User: How does this nanobody sit on its target, a ricin B lectin domain-containing protein from Sphingobium?

Target: MAVAPVFACGPAIVAADGIQGTFAIQNVATGMNLRPFDASKQDRNRVILYNHHAWKCLTWEFLRIEGNSYRLKNYYTAKAVEPAAHAVGPTTLQQRPISGGVTQIWEFVDQPVNAFLIRHKTTGLYITASSHLRDSELHLQPRDRTRPQSWRLIRQRPWF

Starting design: QVQLQESGGGLVQAGGSLRLSCAASGNDFSMYSFGWYRQAPGKERELVAGINDDGRTKYADSVKGRFTISRDNAKNTVYLQMNSLKPEDTAVYYCAVLVPGSGAGSVRAAYWGQGTQVTVSS

Computed backbone of the complex, before any changes:
């Protein structure tokens, strides 16, 4: 029975139990978490990096689709993460109402030491931190071992 | 991170009322949950009331129906309205930031204010 992300290390745990529950999603290199900018509930609000806190807006519910694939629902805004393409510059992340569409599907690819790469299912690109600064952008990039593309899950228990 | 300062304590007769205020410094007030704790002499500090970021509240059985916690996000302030005060409500009252505790639905304090004395005379 998979209860915590500590089981999300190694292929056997991922294959059998998957990720279940609510977590902060923290970049290993920067120590910063995924957050809707300013905790805004506005549609198409950007998703950025922020310091870790025990806040609902820094907490993501993992809605499993199959295997290692999930939609990520923000516990505060109730919206899902998907790409935001731009005419110039790298693809960033935004939140949108939860949909049945494939653009909101993320694959959590096991990495050593209880970490994951987060791959967008349809583009094959990885969530990448652009800097270590608060409110800095997240980019979708090809796999690049020289960039901060590793993420860990920090369980965030429900509260009242 | 956040600093908390209580005010509004004092001496009051049994049956009376007081309103405590907790001013919080810093940004992101609306993201935090807050609580009021109290500590009577020789007793452990206990949670009296809590309010989360979406306005839901919880109360200790001993104060339910008499005390009301509220928040004003525009003023970065948490309040505790205390009505029908009893001598056993005498304590130092503390404002705190609440975070999830070890069990489902439980909380613990992460940051504390300095405290304000409430004394209820019989």
């Amino acid at each position: 029975m998979a209860v915590a992300p500590v089981f999300a290390c190694g292929p056997a745990i991922v294959a059998a139990d998957g990720i279940q529950g609510t977590f902060a999603i923290q970049n290993v290199a920067t120590g910063m978490n995924l957050r809707p900018f300013d905790a805004s509930k506005q549609d198409r609000n950007r998703v950025i990096l922020y310091n870790h806190h025990a806040w609902k807006c820094l907490t993501w519910e993992f809605l499993r689709i199959e295997g290692n694939s999930y939609r990520l629902k923000n516990y505060y805004t109730a919206k899902a993460v998907e790409p935001a393409a731009h005419a110039v510059g790298p693809t960033t992340l935004q939140q949108r109402p939860i949909s049945g569409g494939v653009t909101q599907i993320w694959e959590f690819v096991d990495q050593p030491v209880n970490a994951f790469l987060i791959r967008h299912k349809t583009t094959g690109l990885y969530i990448t931190a652009s800097s270590h600064l608060r409110d800095s952008e997240l980019h979708l990039q090809p796999r690049d071992r020289t960039r901060p593309q590793s993420w860990r899950l920090i369980r965030q228990r429900p509260w009242f | 991170q956040v600093q908390l300062q209580e005010s509004g304590g004092g001496l009051v007769q049994a049956g009376g009322s007081l309103r405590l205020s907790c001013a919080a410094s810093g940004n992101d007030f609306s993201m935090y949950s807050f609580g009021w704790y109290r500590q009577a002499p020789g007793k452990e500090r206990e949670l009296v009331a809590g309010i989360n970021d979406d306005g839901r509240t919880k109360y200790a059985d001993s104060v339910k129906g008499r005390f009301t916690i509220s928040r004003d996000n525009a003023k970065n302030t948490v309040y505790l309205q205390m009505n029908s005060l009893k001598p056993e409500d005498t304590a130092v009252y503390y404002c705190a930031v609440l975070v999830p505790g070890s069990g489902a639905g439980s909380v613990r304090a992460a940051y504390w204010g300095q405290g304000t004395q409430v004394t209820v005379s019989s």

Reply: All structures and binding effects here are computed, not measured. Numbering runs sequentially along each chain, without an antibody scheme.

In the binder's CDR1, Asp28 hydrogen-bonds to target Tyr50 and joins Met31 and Tyr32 against target Trp55. In CDR2, Asp53 and Asp54 form salt bridges with target Lys56. CDR3 lies against target Ala54 and Trp159, and both CDR2 and CDR3 meet the target's terminal Phe160.

User: What do p.Met31Glu and p.Ser102Tyr do to the binder?

Reply: Predicted binding is reduced. Met31 nestles among target Ala39, Trp55, Cys57 and Tyr76, while CDR3's Ser102 grazes target Arg157. The candidate cannot be placed reliably. A charge may suit methionine's largely nonpolar site poorly, but neither change is tested alone.

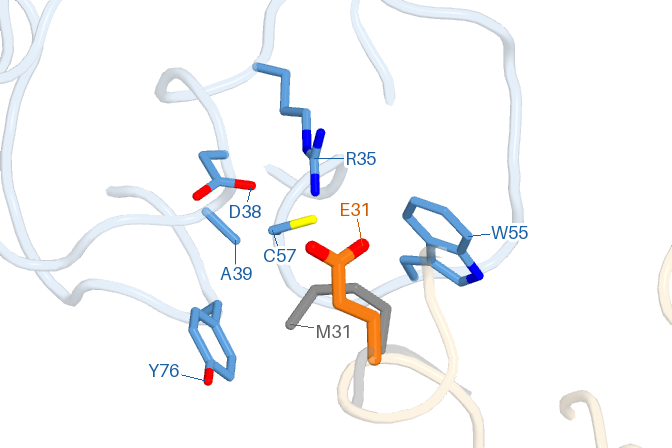
The p.Met31Glu change overlaid on the earlier pose, with the old side chain gray, the new orange, and target residues including Ala39, Trp55, Cys57 and Tyr76 blue. Here and below, any dashes link polar atoms that lie close in one sampled model; the text counts only contacts that most of the models share.

User: And p.Tyr32Lys with p.Val107Ile?

Reply: The pair underperforms in silico. In the incumbent, Tyr32 rests on target Trp55 and CDR3's Val107 on target Phe160. Either contact could suffer, but there is no dependable new pose to inspect.

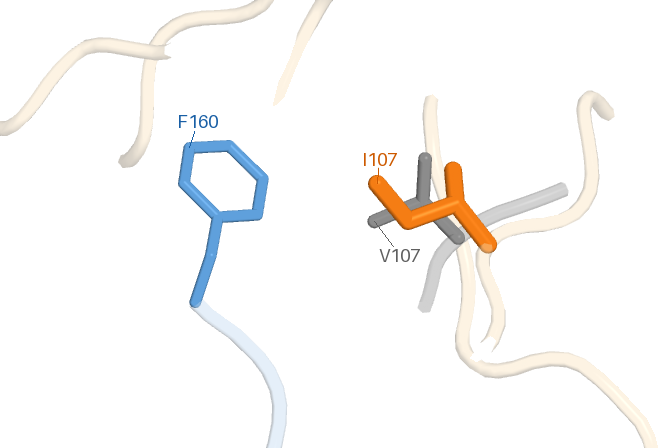
The p.Val107Ile change overlaid on the earlier pose beside target Phe160.

User: What about p.Thr57Phe in CDR2?

Reply: It is predicted to impair binding. Thr57 only brushes target Phe160. A bulky ring may fit poorly here, though the candidate's placement is uncertain.

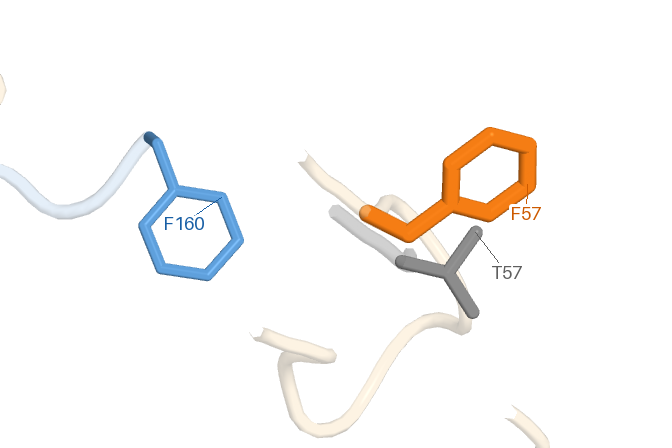
The p.Thr57Phe change beside target Phe160.

User: How do p.Ser30Arg and p.Tyr32Asn fare in CDR1?

Reply: Predicted affinity rises sharply, and this candidate becomes the incumbent. Ser30 has no steady partner, whereas Arg30 forms a salt bridge with target Asp38 and hydrogen-bonds to its backbone. Asn32 keeps tyrosine's contact with target Trp55 and adds a hydrogen bond. Either change could drive the gain.

Elsewhere, binder Arg56 gains a hydrogen bond to target Phe160's backbone, and binder Gly101's backbone gains one to target Arg157. Binder Asp28 also comes near the similarly charged target Asp38.

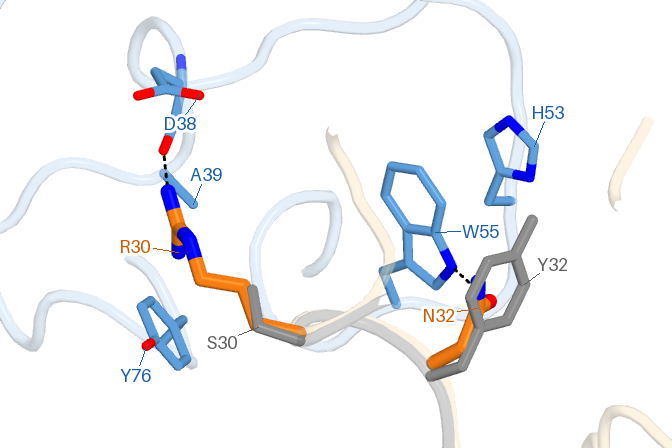
The p.Ser30Arg and p.Tyr32Asn changes among target Asp38, Ala39, His53, Trp55 and Tyr76.

User: What does p.Arg108Glu do in CDR3?

Reply: Predicted binding is improved, so the change is carried forward. Arg108 makes no lasting contact, but Glu108 forms a salt bridge with target Arg157. Reversing the charge probably makes the loop a better match for this basic spot.

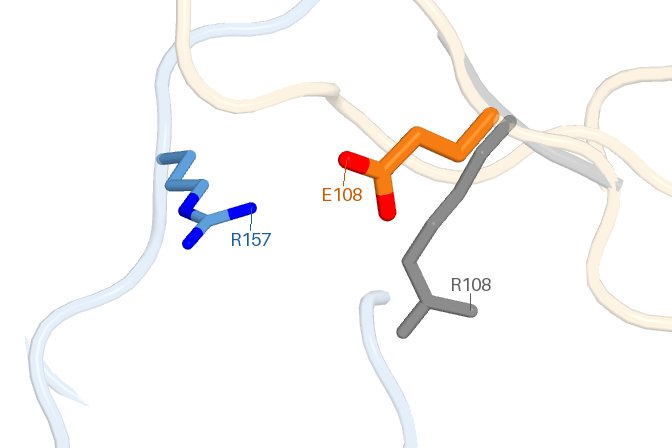
The p.Arg108Glu change beside target Arg157.

User: And p.Asp54Glu?

Reply: Predicted affinity falls. Both acids pair with target Lys56, so the contacts do not explain the loss. Glutamate's extra length may make the geometry less comfortable.

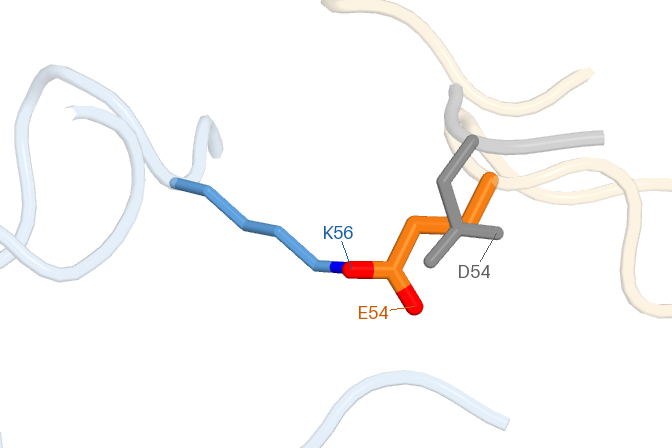
The p.Asp54Glu change beside target Lys56.

User: What about p.Arg56Asn in CDR2 with p.Gly101Leu in CDR3?

Reply: This candidate is far less likely to bind, by the model. Arg56 lies against target Phe160, which the shorter asparagine scarcely reaches. Residue 101 only skims target Arg157 either way, and binder Pro100 gains contact with target Ala54. Lost packing or lost glycine flexibility could be responsible.

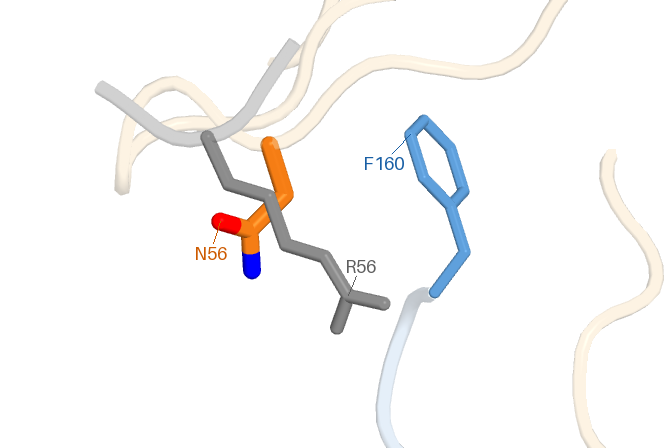
The p.Arg56Asn change beside target Phe160.

User: How does p.Gly105Tyr fare in CDR3?

Reply: It underperforms the incumbent in silico. Glycine hardly meets target Phe160, while tyrosine spreads across target Pro158, Trp159 and Phe160. That added contact leaves the loss unexplained; perhaps the loop needs glycine's backbone freedom.

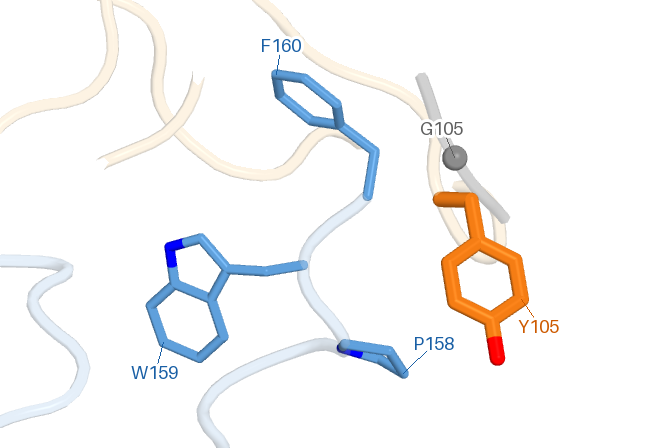
The p.Gly105Tyr change beside target Pro158, Trp159 and Phe160.

User: And p.Asp53Ser?

Reply: Predicted binding is greatly reduced. Asp53 presses against target Lys56 and forms a salt bridge with it, while serine merely grazes target Lys56 and Tyr76. Losing that charge pair is the likely cause. Other contacts shift too: binder Asp28 loses both its bridge to target Arg35 and its proximity to target Asp38, while binder Leu98 and Val107 settle against target Trp159.

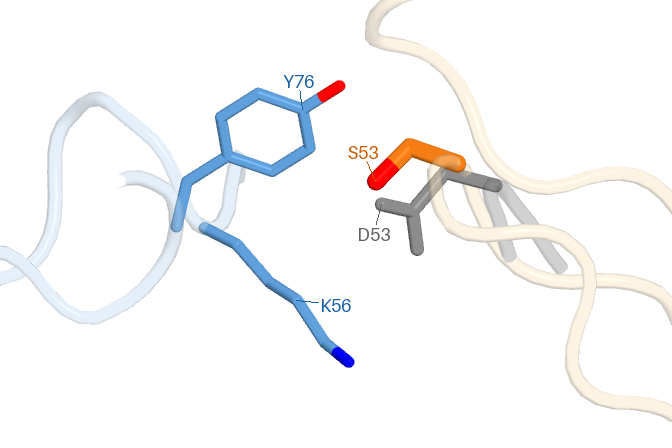
The p.Asp53Ser change beside target Lys56 and Tyr76.

User: What comes of p.Ser33Asp in CDR1 with p.Arg56Lys?

Reply: Predicted binding is essentially unchanged, and the incumbent stays. Ser33 lightly touches target Trp159 and Phe160, while Asp33 sits against Phe160. Lys56 preserves arginine's contact with that ring, and binder Asn27 gains contact with target Trp55. A long basic side chain may suffice at position 56, although the changes could offset each other.

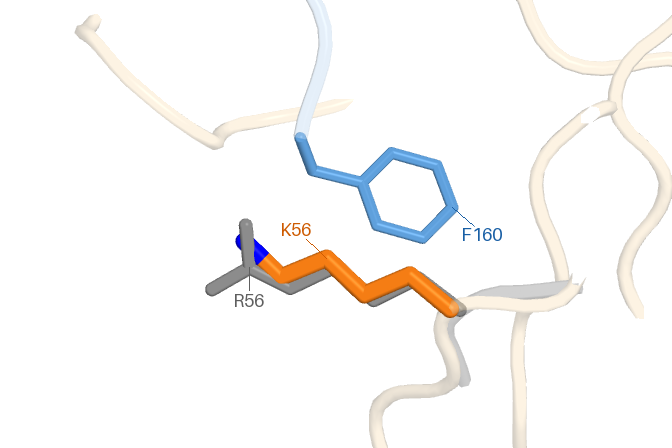
The p.Arg56Lys change beside target Phe160.

User: What about p.Gly50Val in CDR2?

Reply: The change is predicted to impair binding. Valine rests against target Phe160, which glycine only brushes. The contacts offer no clear reason, though a branched side chain might crowd its neighbors.

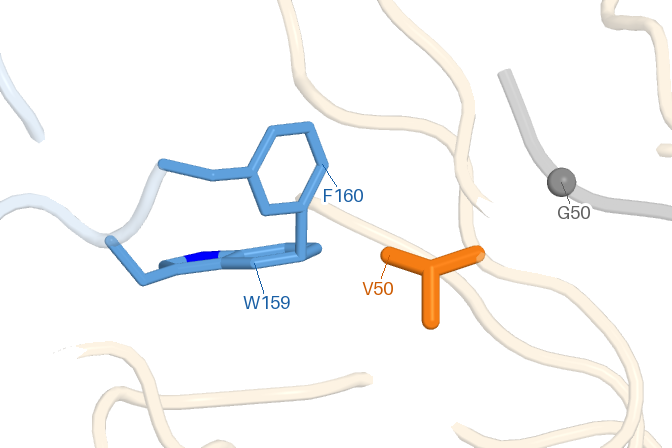
The p.Gly50Val change beside target Trp159 and Phe160.

User: And p.Arg30Leu with p.Ser33Lys?

Reply: Predicted affinity falls steeply. No reliable pose emerges. Leucine's side chain cannot replace Arg30's hydrogen bond to the backbone of target Asp38, and lysine adds bulk and charge where Ser33 skims target Trp159 and Phe160. Either could contribute.

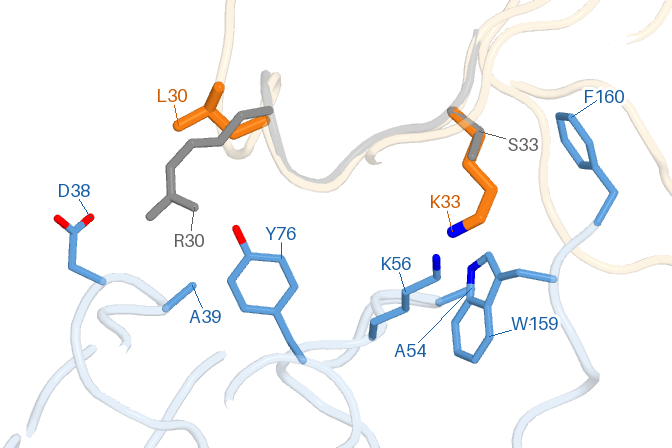
The p.Arg30Leu and p.Ser33Lys changes overlaid on the earlier pose near target Asp38, Lys56, Trp159 and Phe160.

User: How do p.Asp28Ser and p.Asn32Arg fare?

Reply: They underperform badly in silico. In the incumbent, Asp28 bridges to target Arg35, hydrogen-bonds to target Tyr50 and leans on target Trp55, to which Asn32 hydrogen-bonds. The candidate's pose is uncertain, but disrupting this network plausibly outweighs any relief of repulsion from target Asp38.

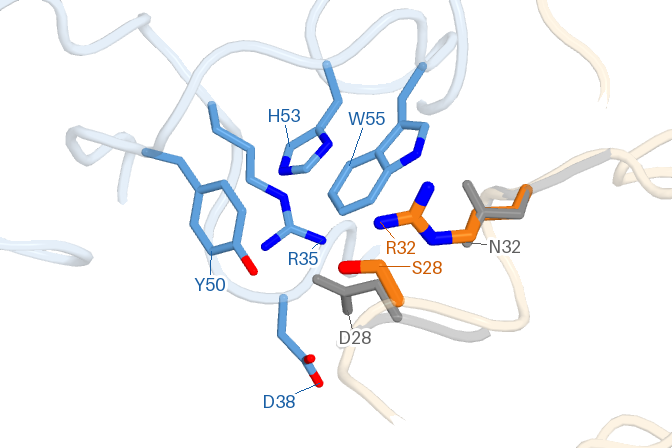
The p.Asp28Ser and p.Asn32Arg changes overlaid on the earlier pose near target Arg35, Asp38, Tyr50 and Trp55.

User: What about p.Asn32Tyr with p.Glu108Leu?

Reply: The candidate is less likely to bind, by the model. Restoring tyrosine trades the hydrogen bond to target Trp55 for packing, and leucine gives up the salt bridge to target Arg157 without finding another partner. Both polar contacts may matter, but their contributions are not separated.

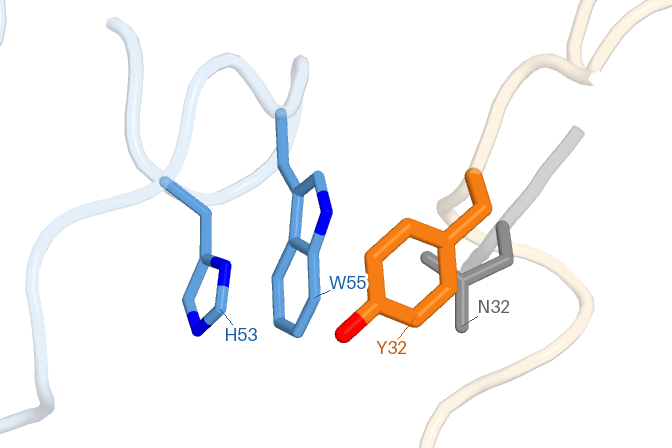
The p.Asn32Tyr change beside target His53 and Trp55.

User: And p.Asn27Asp in CDR1 with p.Ser102Glu?

Reply: This pair outperforms the incumbent in silico and is kept. Asn27 only grazes target Tyr50, Trp55 and Arg134. Asp27 forms a salt bridge with target Arg134, hydrogen-bonds to target His53, and lies against His53 and Trp55. Glu102 turns serine's glancing contact with target Arg157 into packing and a salt bridge. Both acids appear to complement basic neighbors, though neither earns the credit alone.

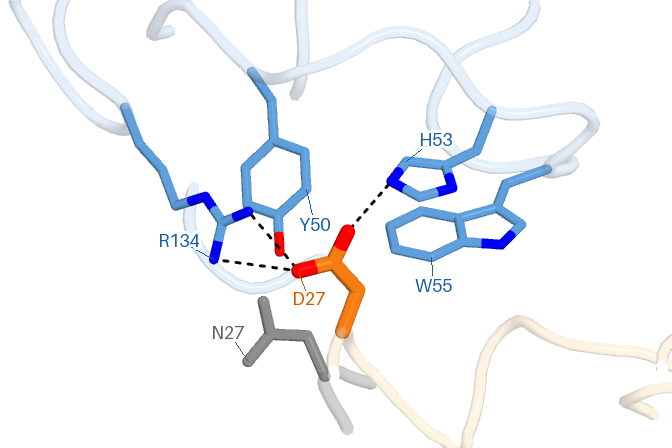
The p.Asn27Asp change among target Tyr50, His53, Trp55 and Arg134.

User: Which design is best overall?

Reply: It carries p.Asn27Asp, p.Ser30Arg, p.Tyr32Asn, p.Ser102Glu and p.Arg108Glu: QVQLQESGGGLVQAGGSLRLSCAASGDDFRMNSFGWYRQAPGKERELVAGINDDGRTKYADSVKGRFTISRDNAKNTVYLQMNSLKPEDTAVYYCAVLVPGEGAGSVEAAYWGQGTQVTVSS

Predicted binding is greatly improved over the start, and the interface is modelled with confidence. Binder Glu102 now pairs with target Arg157, while Glu108 no longer shows a steady contact.

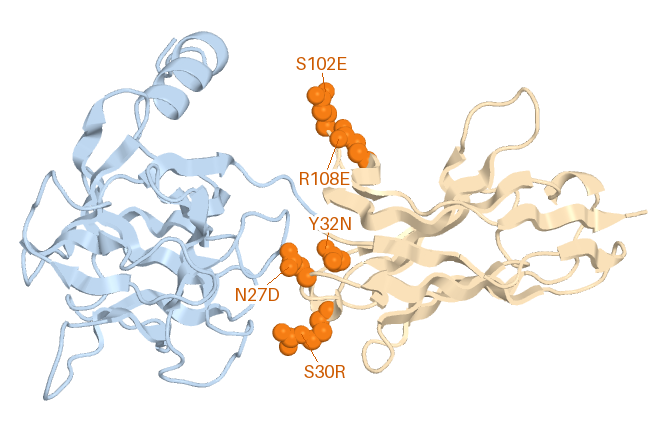
The whole final complex, with the target pale blue, the binder pale orange and side chains differing from the start as orange spheres.

User: What does this target want from a binder?

Reply: The predictions favor matched charges around two aromatic anchors, target Trp55 and Phe160. Binder acids at 27, 28 and 102 meet target Arg134, Arg35 and Arg157 respectively, and glutamate is preferred to arginine at 108. Aspartates at 53 and 54 hold target Lys56, while binder Arg30 complements target Asp38.

At target Trp55, the favored binder offers nonpolar Met31 and hydrogen-bonding Asn32. It surrounds target Phe160 with Asn52, Val107 and the long side chains of Arg56 and Lys58, with Pro100 against target Trp159. Several of these preferences rest only on paired changes or modelled contacts.

The predictions argue against removing the charge at binder position 53, lengthening the acid at 54, or adding bulk at Gly50, Thr57 or Gly105. More contact with the target's aromatic tail does not by itself improve predicted binding.